# Shaping a nanobody against a DUF3168 domain-containing protein

The nanobody in this example covers a surface built from helices, loops and short stretches of strand on a DUF3168 domain-containing protein from Nocardiopsis. Acidic side chains lie there alongside small nonpolar residues and a few arginines.

Target sequence: MTVLDPSCPNLLATVISWHTQELPEVRAVTKNPATGQFKQAMPLVRFRPSPGGTSTWAGDTTTLLDVDWYDTSDDVLWASVRATTTVLERLAARHHAGLLVDDCAVHMVPGAAPYEDESVVRAFGVFRVTTRS

Starting nanobody: QVQLQESGGGSVQAGGSLTLSCAASGYTGGITAYGWFRQAPGKENEGVAAIRSLRREATYADSVKGRFTISRDNAKDTVYLRMNSLKPEDTAIYYCASGRSFSLDPSEYDYWGQGTQVTVSS

Computed backbone of the complex, before any changes:
């Protein structure tokens, strides 16, 4: 059962704000653009909460974030994965956009993932983000 | 933040070639572009070539087009400048820099290496 924590409603906004500030060459979204604009928006990274991946314990909220990367080139895709990983790990122990992020670390190492359009390459990983209320 | 270290400079005869390297270490987030810049004695710092941090897109000063090639090894966080058909007017201290904009304007670059001397003799 996913528990929605009202004290952390802006985690996605905080992550996107931080990623956009630190890695503007990779477009950060919560929803992929429409099909006609999808490739134009690449390199693209999408952040979503993992289903059932939010828990609160002792005043800390831990959220698993599903992260998808898209591009048309493998070289750019994996550069984007490495850059996003570096940028997100740097969010740990920071206040950003009104939220204190205690930790932000890889939970599931990004790997190649299939995608229906053969001209698009995709990677998928999971990050664990801990915030305080 | 990022630390940049150039290498590969030296002396060469006109018509010769050199390859400069720039190793990036530390935090590289926020970097949109890496650039090579040069300053000859008594002249202003000028942009030579720049490359985007994630794509192979590059731009060059008119004076070096066709002779110089900028490239990047993403796995090693290293930027290269391959310089062919060198001329005496290419003599300068060459600097690697990183910035938040893709341009040849040195004022757009935030972090700089210490430079490496290139001397081209006739």
């Amino acid at each position: 059962m996913t528990v929605l924590d009202p004290s952390c409603p802006n985690l996605l906004a905080t992550v996107i704000s931080w990623h956009t500030q630190e890695l503007p060459e990779v477009r950060a979204v919560t929803k992929n653009p429409a099909t006609g604009q999808f490739k134009q928006a690449m390199p693209l990274v999408r952040f979503r909460p993992s289903p059932g991946g939010t828990s609160t314990w002792a005043g800390d909220t831990t959220t698993l974030l599903d992260v998808d990367w898209y591009d048309t080139s493998d070289d750019v895709l994996w550069a984007s994965v490495r850059a996003t990983t570096t940028v997100l790990e740097r969010l740990a122990a920071r206040h950003h956009a009104g939220l204190l992020v205690d930790d932000c670390a890889v939970h599931m190492v990004p790997g190649a993932a299939p995608y229906e359009d053969e001209s698009v390459v995709r990677a998928f990983g999971v990050f664990r983000v801990t915030t305080r209320s | 933040q990022v630390q940049l270290q150039e290498s590969g400079g030296g002396s060469v005869q006109a018509g010769g070639s050199l390859t400069l390297s720039c190793a990036a270490s530390g935090y590289t987030g926020g970097i949109t572009a890496y650039g090579w810049f040069r300053q000859a004695p008594g002249k202003e710092n000028e942009g030579v070539a720049a490359i985007r941090s994630l794509r192979r897109e590059a731009t060059y000063a008119d004076s070096v087009k066709g002779r110089f090639t900028i490239s990047r090894d993403n796995a090693k966080d290293t930027v290269y400048l391959r310089m062919n058909s060198l001329k005496p007017e290419d003599t300068a201290i060459y600097y690697c820099a990183s910035g938040r904009s893709f341009s040849l304007d040195p004022s757009e670059y935030d972090y700089w290496g210490q430079g490496t001397q290139v001397t081209v003799s006739s």

Every structure and every statement about binding here comes from computation, not experiment. Residues are numbered sequentially along each chain, without an antibody numbering scheme.

In the starting model, the binder's CDR1 loop meets the helices. Its Y27 hydrogen bonds to target E22 and rests against target T86 and R90, while its G30 pairs backbone to backbone with E22. In CDR2, binder R52 and R55 form salt bridges with target E25 and D71, respectively. From CDR3, binder R100 hydrogen bonds to the backbone of target Q21. Each mutant is made from, and compared with, the best design so far.

## 1. T32P

T32P is expected to give a much weaker binder than the starting design. Binder T32, in CDR1, lies against target E25, but the proline mutant has no reliable docked position. Proline restricts the backbone and lacks an amide hydrogen, so it may distort the loop.

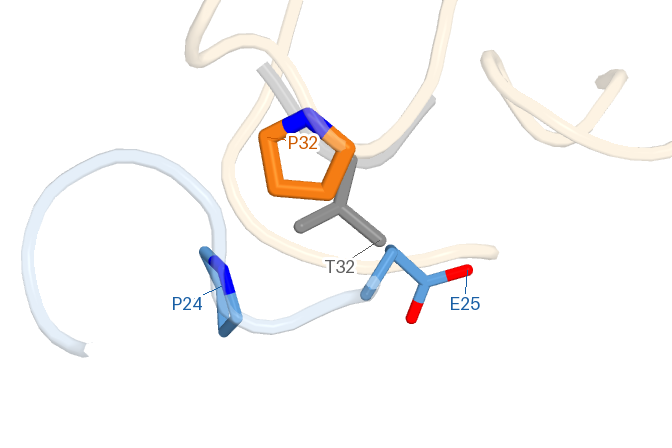
T32P overlaid on the earlier pose, with the old side chain in gray, the new one in orange and target P24 and E25 in blue. The close-ups each come from a single predicted structure, whose polar contacts are dashed; only those that persist from model to model count as bonds in the text.

## 2. L54E

The L54E mutant is expected to be a far weaker binder. In CDR2, binder L54 touches target E25 and A79, and with glutamate there the complex cannot be modelled confidently. Trading a nonpolar contact for a negative charge beside E25 is a plausible cause.

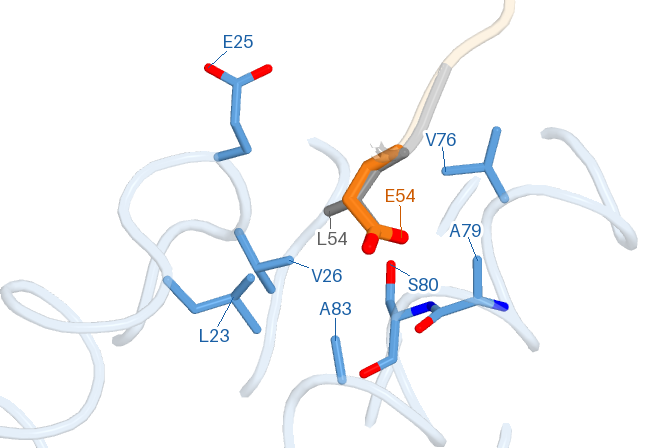
L54E overlaid on the earlier pose, near target E25, V26, A79 and S80.

## 3. G30I+T32P+F102L

Together, G30I+T32P+F102L make what is expected to be a much weaker binder. Binder G30 and T32 originally meet target E22 and E25, whereas F102 in CDR3 has no lasting contact. The mutant's placement is uncertain. T32P is already damaging alone, so little can be learned about its companions.

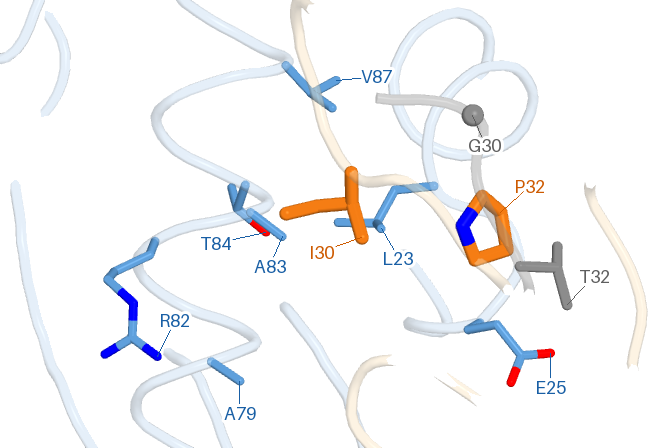
G30I and T32P overlaid on the earlier pose, near target L23, E25, A83 and V87.

## 4. G29A+R52K+R55K

With G29A+R52K+R55K, the nanobody is expected to be a weaker binder. Binder K52 only grazes target E25, and K55 stays against target P43 but loses the salt bridge to D71 and the hydrogen bond to the M42 backbone. The backbone bond from binder G30 to target E22 also disappears.

In return, binder A29 reaches target A83, and binder S53 hydrogen bonds to E25. Lysine keeps arginine's charge but lacks its broad hydrogen-bonding end group, which may explain the lost bridges, although the mutations' effects cannot be separated.

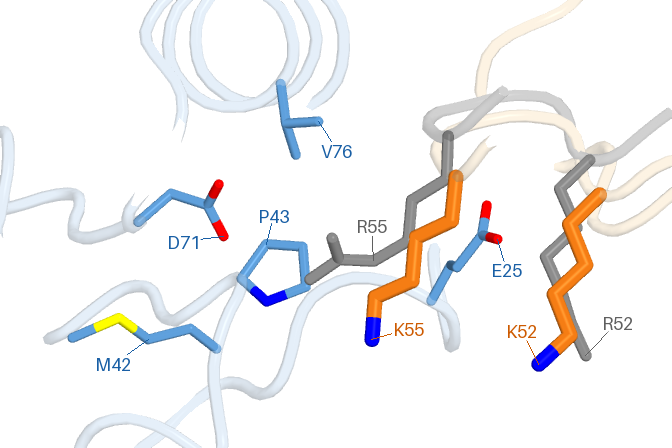
R55K and R52K with target E25, M42, P43 and D71.

## 5. G30L

G30L is expected to produce a far weaker binder. The binder's glycine bonds through its backbone to target E22, while the leucine mutant finds no dependable pose. A branched, purely nonpolar side chain may be a poor match for this spot beside an acid.

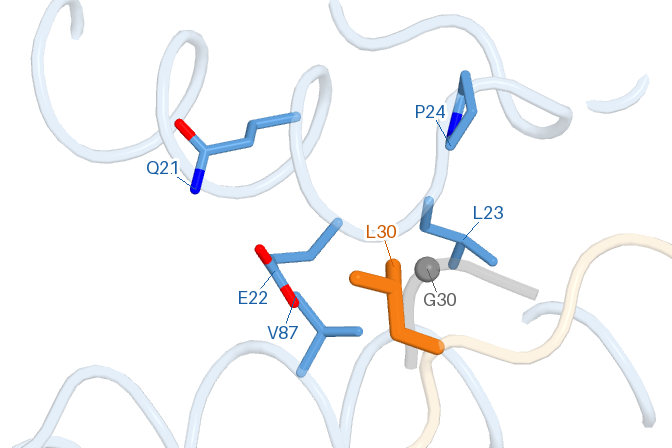
G30L overlaid on the earlier pose, near target Q21, E22, L23 and P24.

## 6. Y27S+G29E+R100W

Y27S+G29E+R100W is expected to be a much weaker binder. It removes the binder's aromatic ring from target T86 and R90, adds an acid near target E22 and replaces the arginine that bonds to target Q21. Any of these could be costly, and the modelled complex is too uncertain to say which.

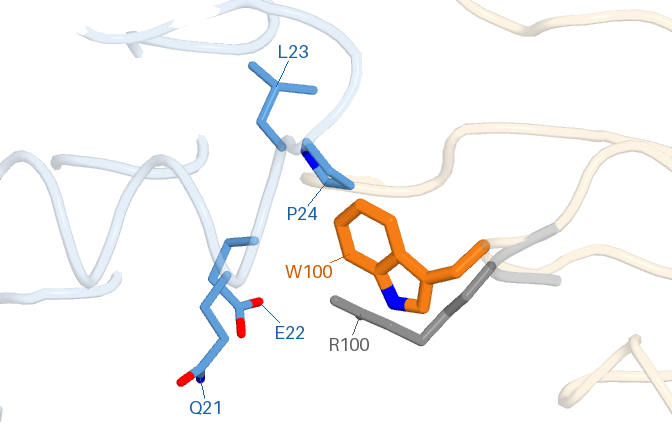
R100W overlaid on the earlier pose, near target Q21, E22, L23 and P24.

## 7. R55D

The charge reversal R55D is expected to leave a far weaker binder. Binder R55 pairs with target D71 and also contacts M42 and P43, but the aspartate mutant cannot be placed reliably. Its short acidic side chain probably misses these partners and may repel D71.

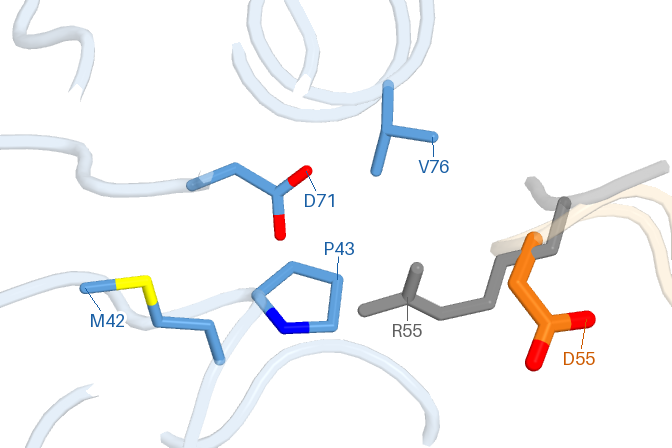
R55D overlaid on the earlier pose, near target M42, P43, D71 and V76.

## 8. Y27N

Y27N on its own is expected to give a much weaker binder. Binder Y27 combines a hydrogen bond to target E22 with packing against T86 and R90, and no convincing pose emerges for the mutant. Asparagine can form hydrogen bonds too, so the ring's reach and surface seem to matter. The starting design remains the best so far.

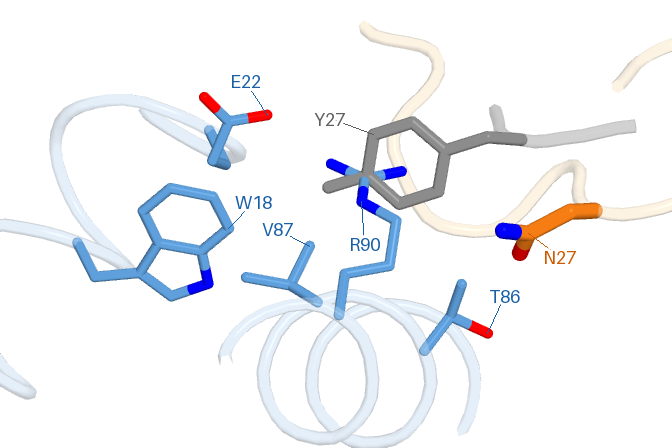
Y27N with target W18, E22, T86, V87 and R90.

## 9. T28L+G30R+S53Y

T28L+G30R+S53Y is expected to be a much stronger binder, and it becomes the best design so far. Binder R30 keeps the backbone bond to target E22 and adds packing and a salt bridge with that residue. Binder Y53 lies against target E25 and hydrogen bonds to it through its own backbone, where serine had no consistent contact. Position 28 makes no steady contact before or after.

The nanobody also shifts. Binder Y27 reaches target V87, the binder L54 backbone bonds to E25, and binder R55 bonds to the backbone of target P24. Packing is lost between binder T32, L54 and R55 and target E25, A79 and P43, respectively. Closer engagement of the glutamates plausibly explains the gain, but no single mutation can take the credit. All three are carried forward.

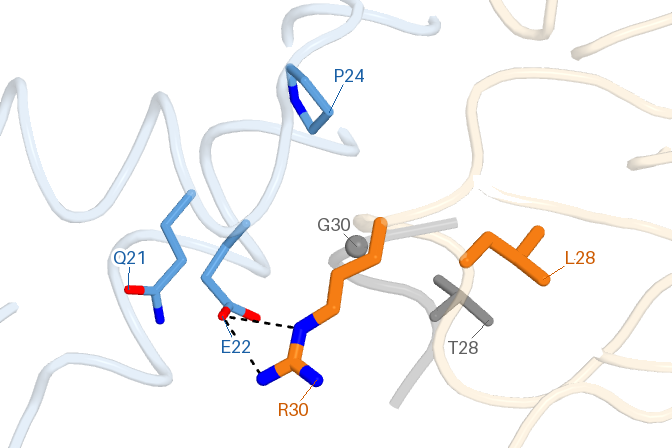
G30R and T28L with target Q21, E22 and P24.

## 10. L54M

Relative to this new design, L54M is expected to be a far weaker binder. Binder M54 touches target V26, A79 and S80 as well as E25, but loses leucine's backbone hydrogen bond to E25. Salt bridges from binder R55 to target E25 and from binder R56 to target D71 also go, as does the contact of binder Y27 with target V87. Wider packing at one position apparently fails to repay the disturbance around it.

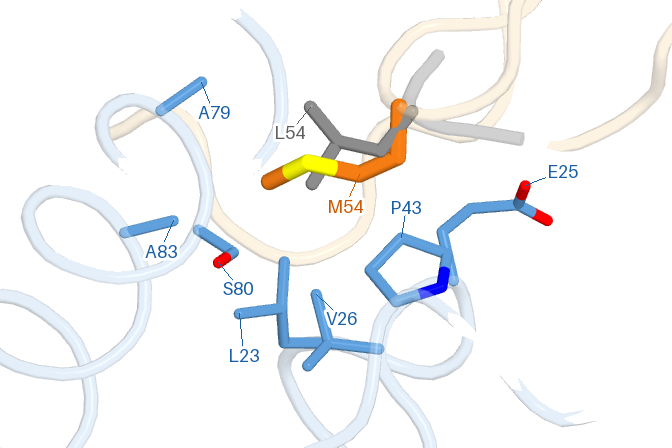
L54M with target E25, V26, A79 and S80.

## 11. L54R

Introducing L54R is expected to make a much weaker binder. Leucine's packing and backbone bond with target E25 give way to an unresolved pose. Since both charges and methionine fare badly at this binder position, leucine's shape probably matters more than attraction to E25.

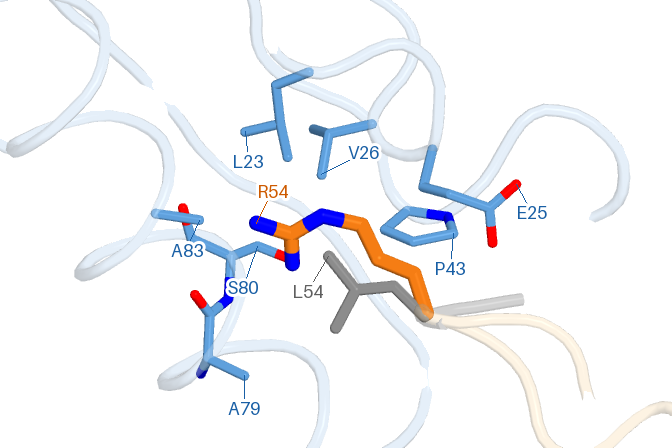
L54R overlaid on the earlier pose, near target E25, V26, A79 and S80.

## 12. Y27W+G29I+R55E

The Y27W+G29I+R55E mutant is expected to be a far weaker binder. In the best design so far, binder R55 forms a salt bridge with target E25 and bonds to the backbones of P24 and E25, while sitting close to the like-charged target R27. Glutamate might suit R27 but would probably repel E25. The larger side chains at binder positions 27 and 29 may also crowd the helices, and without a trustworthy pose the cause stays open.

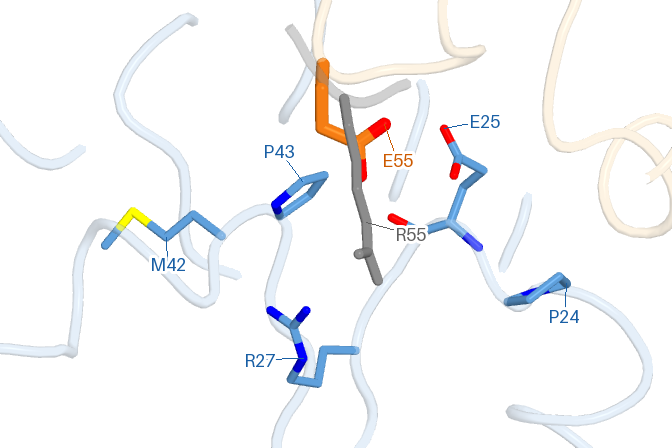
R55E overlaid on the earlier pose, near target P24, E25 and R27.

## 13. G29D+R30L+T32P

G29D+R30L+T32P is expected to yield a much weaker binder. Binder G29 and T32 only brush the target, whereas R30 supplies a salt bridge to target E22 that leucine cannot make. The mutant has no well-defined pose, consistent with the earlier results for leucine at 30 and proline at 32. The aspartate's own effect is unknown.

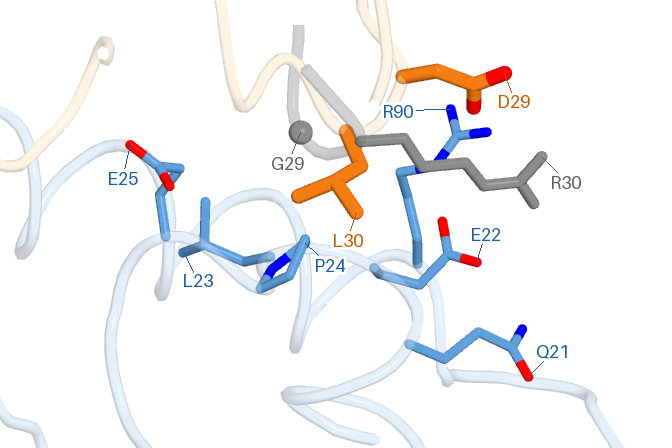
R30L and G29D overlaid on the earlier pose, near target E22, L23, P24 and R90.

## 14. G29T

With G29T, the nanobody is expected to be a stronger binder, and this mutant becomes the best design so far. Glycine only skims target E22, L23 and P24. Binder T29 hydrogen bonds to the E22 backbone and nestles against target L23, A83 and V87, although binder Y27 loses its contact with V87. Threonine's hydroxyl and methyl groups appear well suited to a small nonpolar patch bordered by exposed backbone.

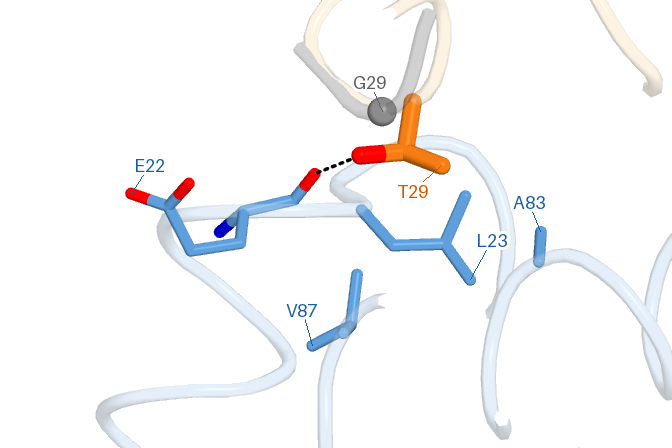
G29T with target E22, L23, A83 and V87.

## 15. T29D+R30L+L54F

The combination T29D+R30L+L54F is expected to be a far weaker binder. It puts a charge where binder T29 meets target L23, A83 and V87, removes the arginine paired with target E22, and enlarges the side chain beside target E25. Each change is plausibly harmful, but the docking is too uncertain to distinguish them.

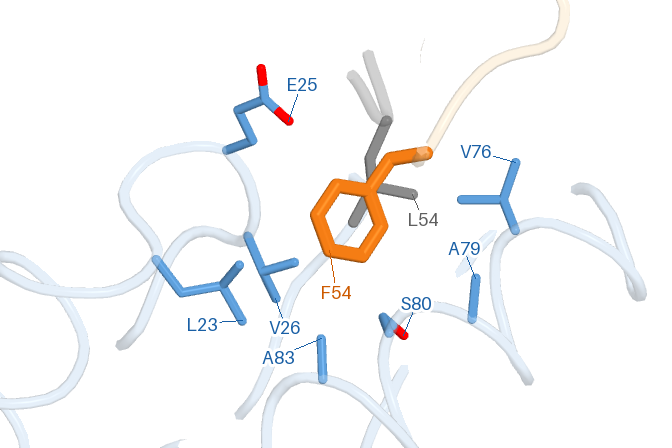
L54F with target E25, V26, V76, A79 and S80.

## The resulting design

The best design overall is mutant 14, which carries T28L+G29T+G30R+S53Y. Its interface is modelled with confidence, and it is expected to be a much stronger binder than the starting nanobody.

Final sequence: QVQLQESGGGSVQAGGSLTLSCAASGYLTRITAYGWFRQAPGKENEGVAAIRYLRREATYADSVKGRFTISRDNAKDTVYLRMNSLKPEDTAIYYCASGRSFSLDPSEYDYWGQGTQVTVSS

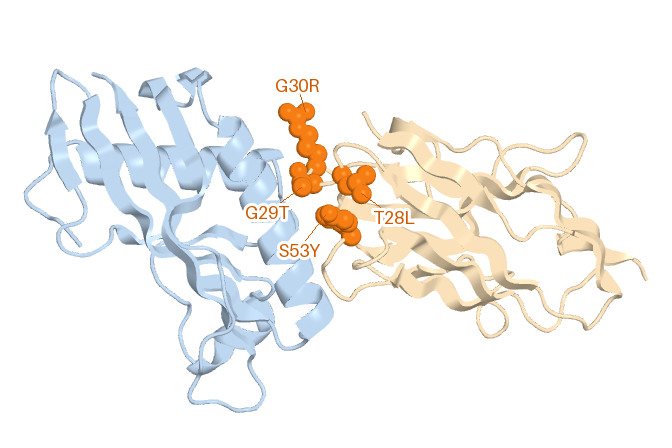
The final complex, with the target in pale blue, the binder in pale orange and side chains that differ from the start as orange spheres.

## What this target wants from a binder

The predictions favor a binder organized around target E22 and E25. In CDR1, they favor tyrosine at 27 to span E22 and the neighboring helix, threonine at 29 to combine a hydrogen bond with nonpolar packing, and arginine at 30 to pair with E22.

In CDR2, binder R52, Y53, L54 and R55 surround target E25 with positive charge, packing and backbone hydrogen bonds. Binder R56 extends the interface to target D71 and T72, and framework N74 rests on target A79. The support for binder R30 and Y53 is shared, because they arrive together with L28.

The predictions argue against single changes to asparagine at binder position 27, leucine at 30, proline at 32, aspartate at 55, and glutamate, methionine or arginine at 54. Acids at 29 and lysines at 52 and 55 are also suspect, though they appear only in combinations. Added packing seems to help when it preserves the hydrogen bonds and salt bridges around the target's glutamates.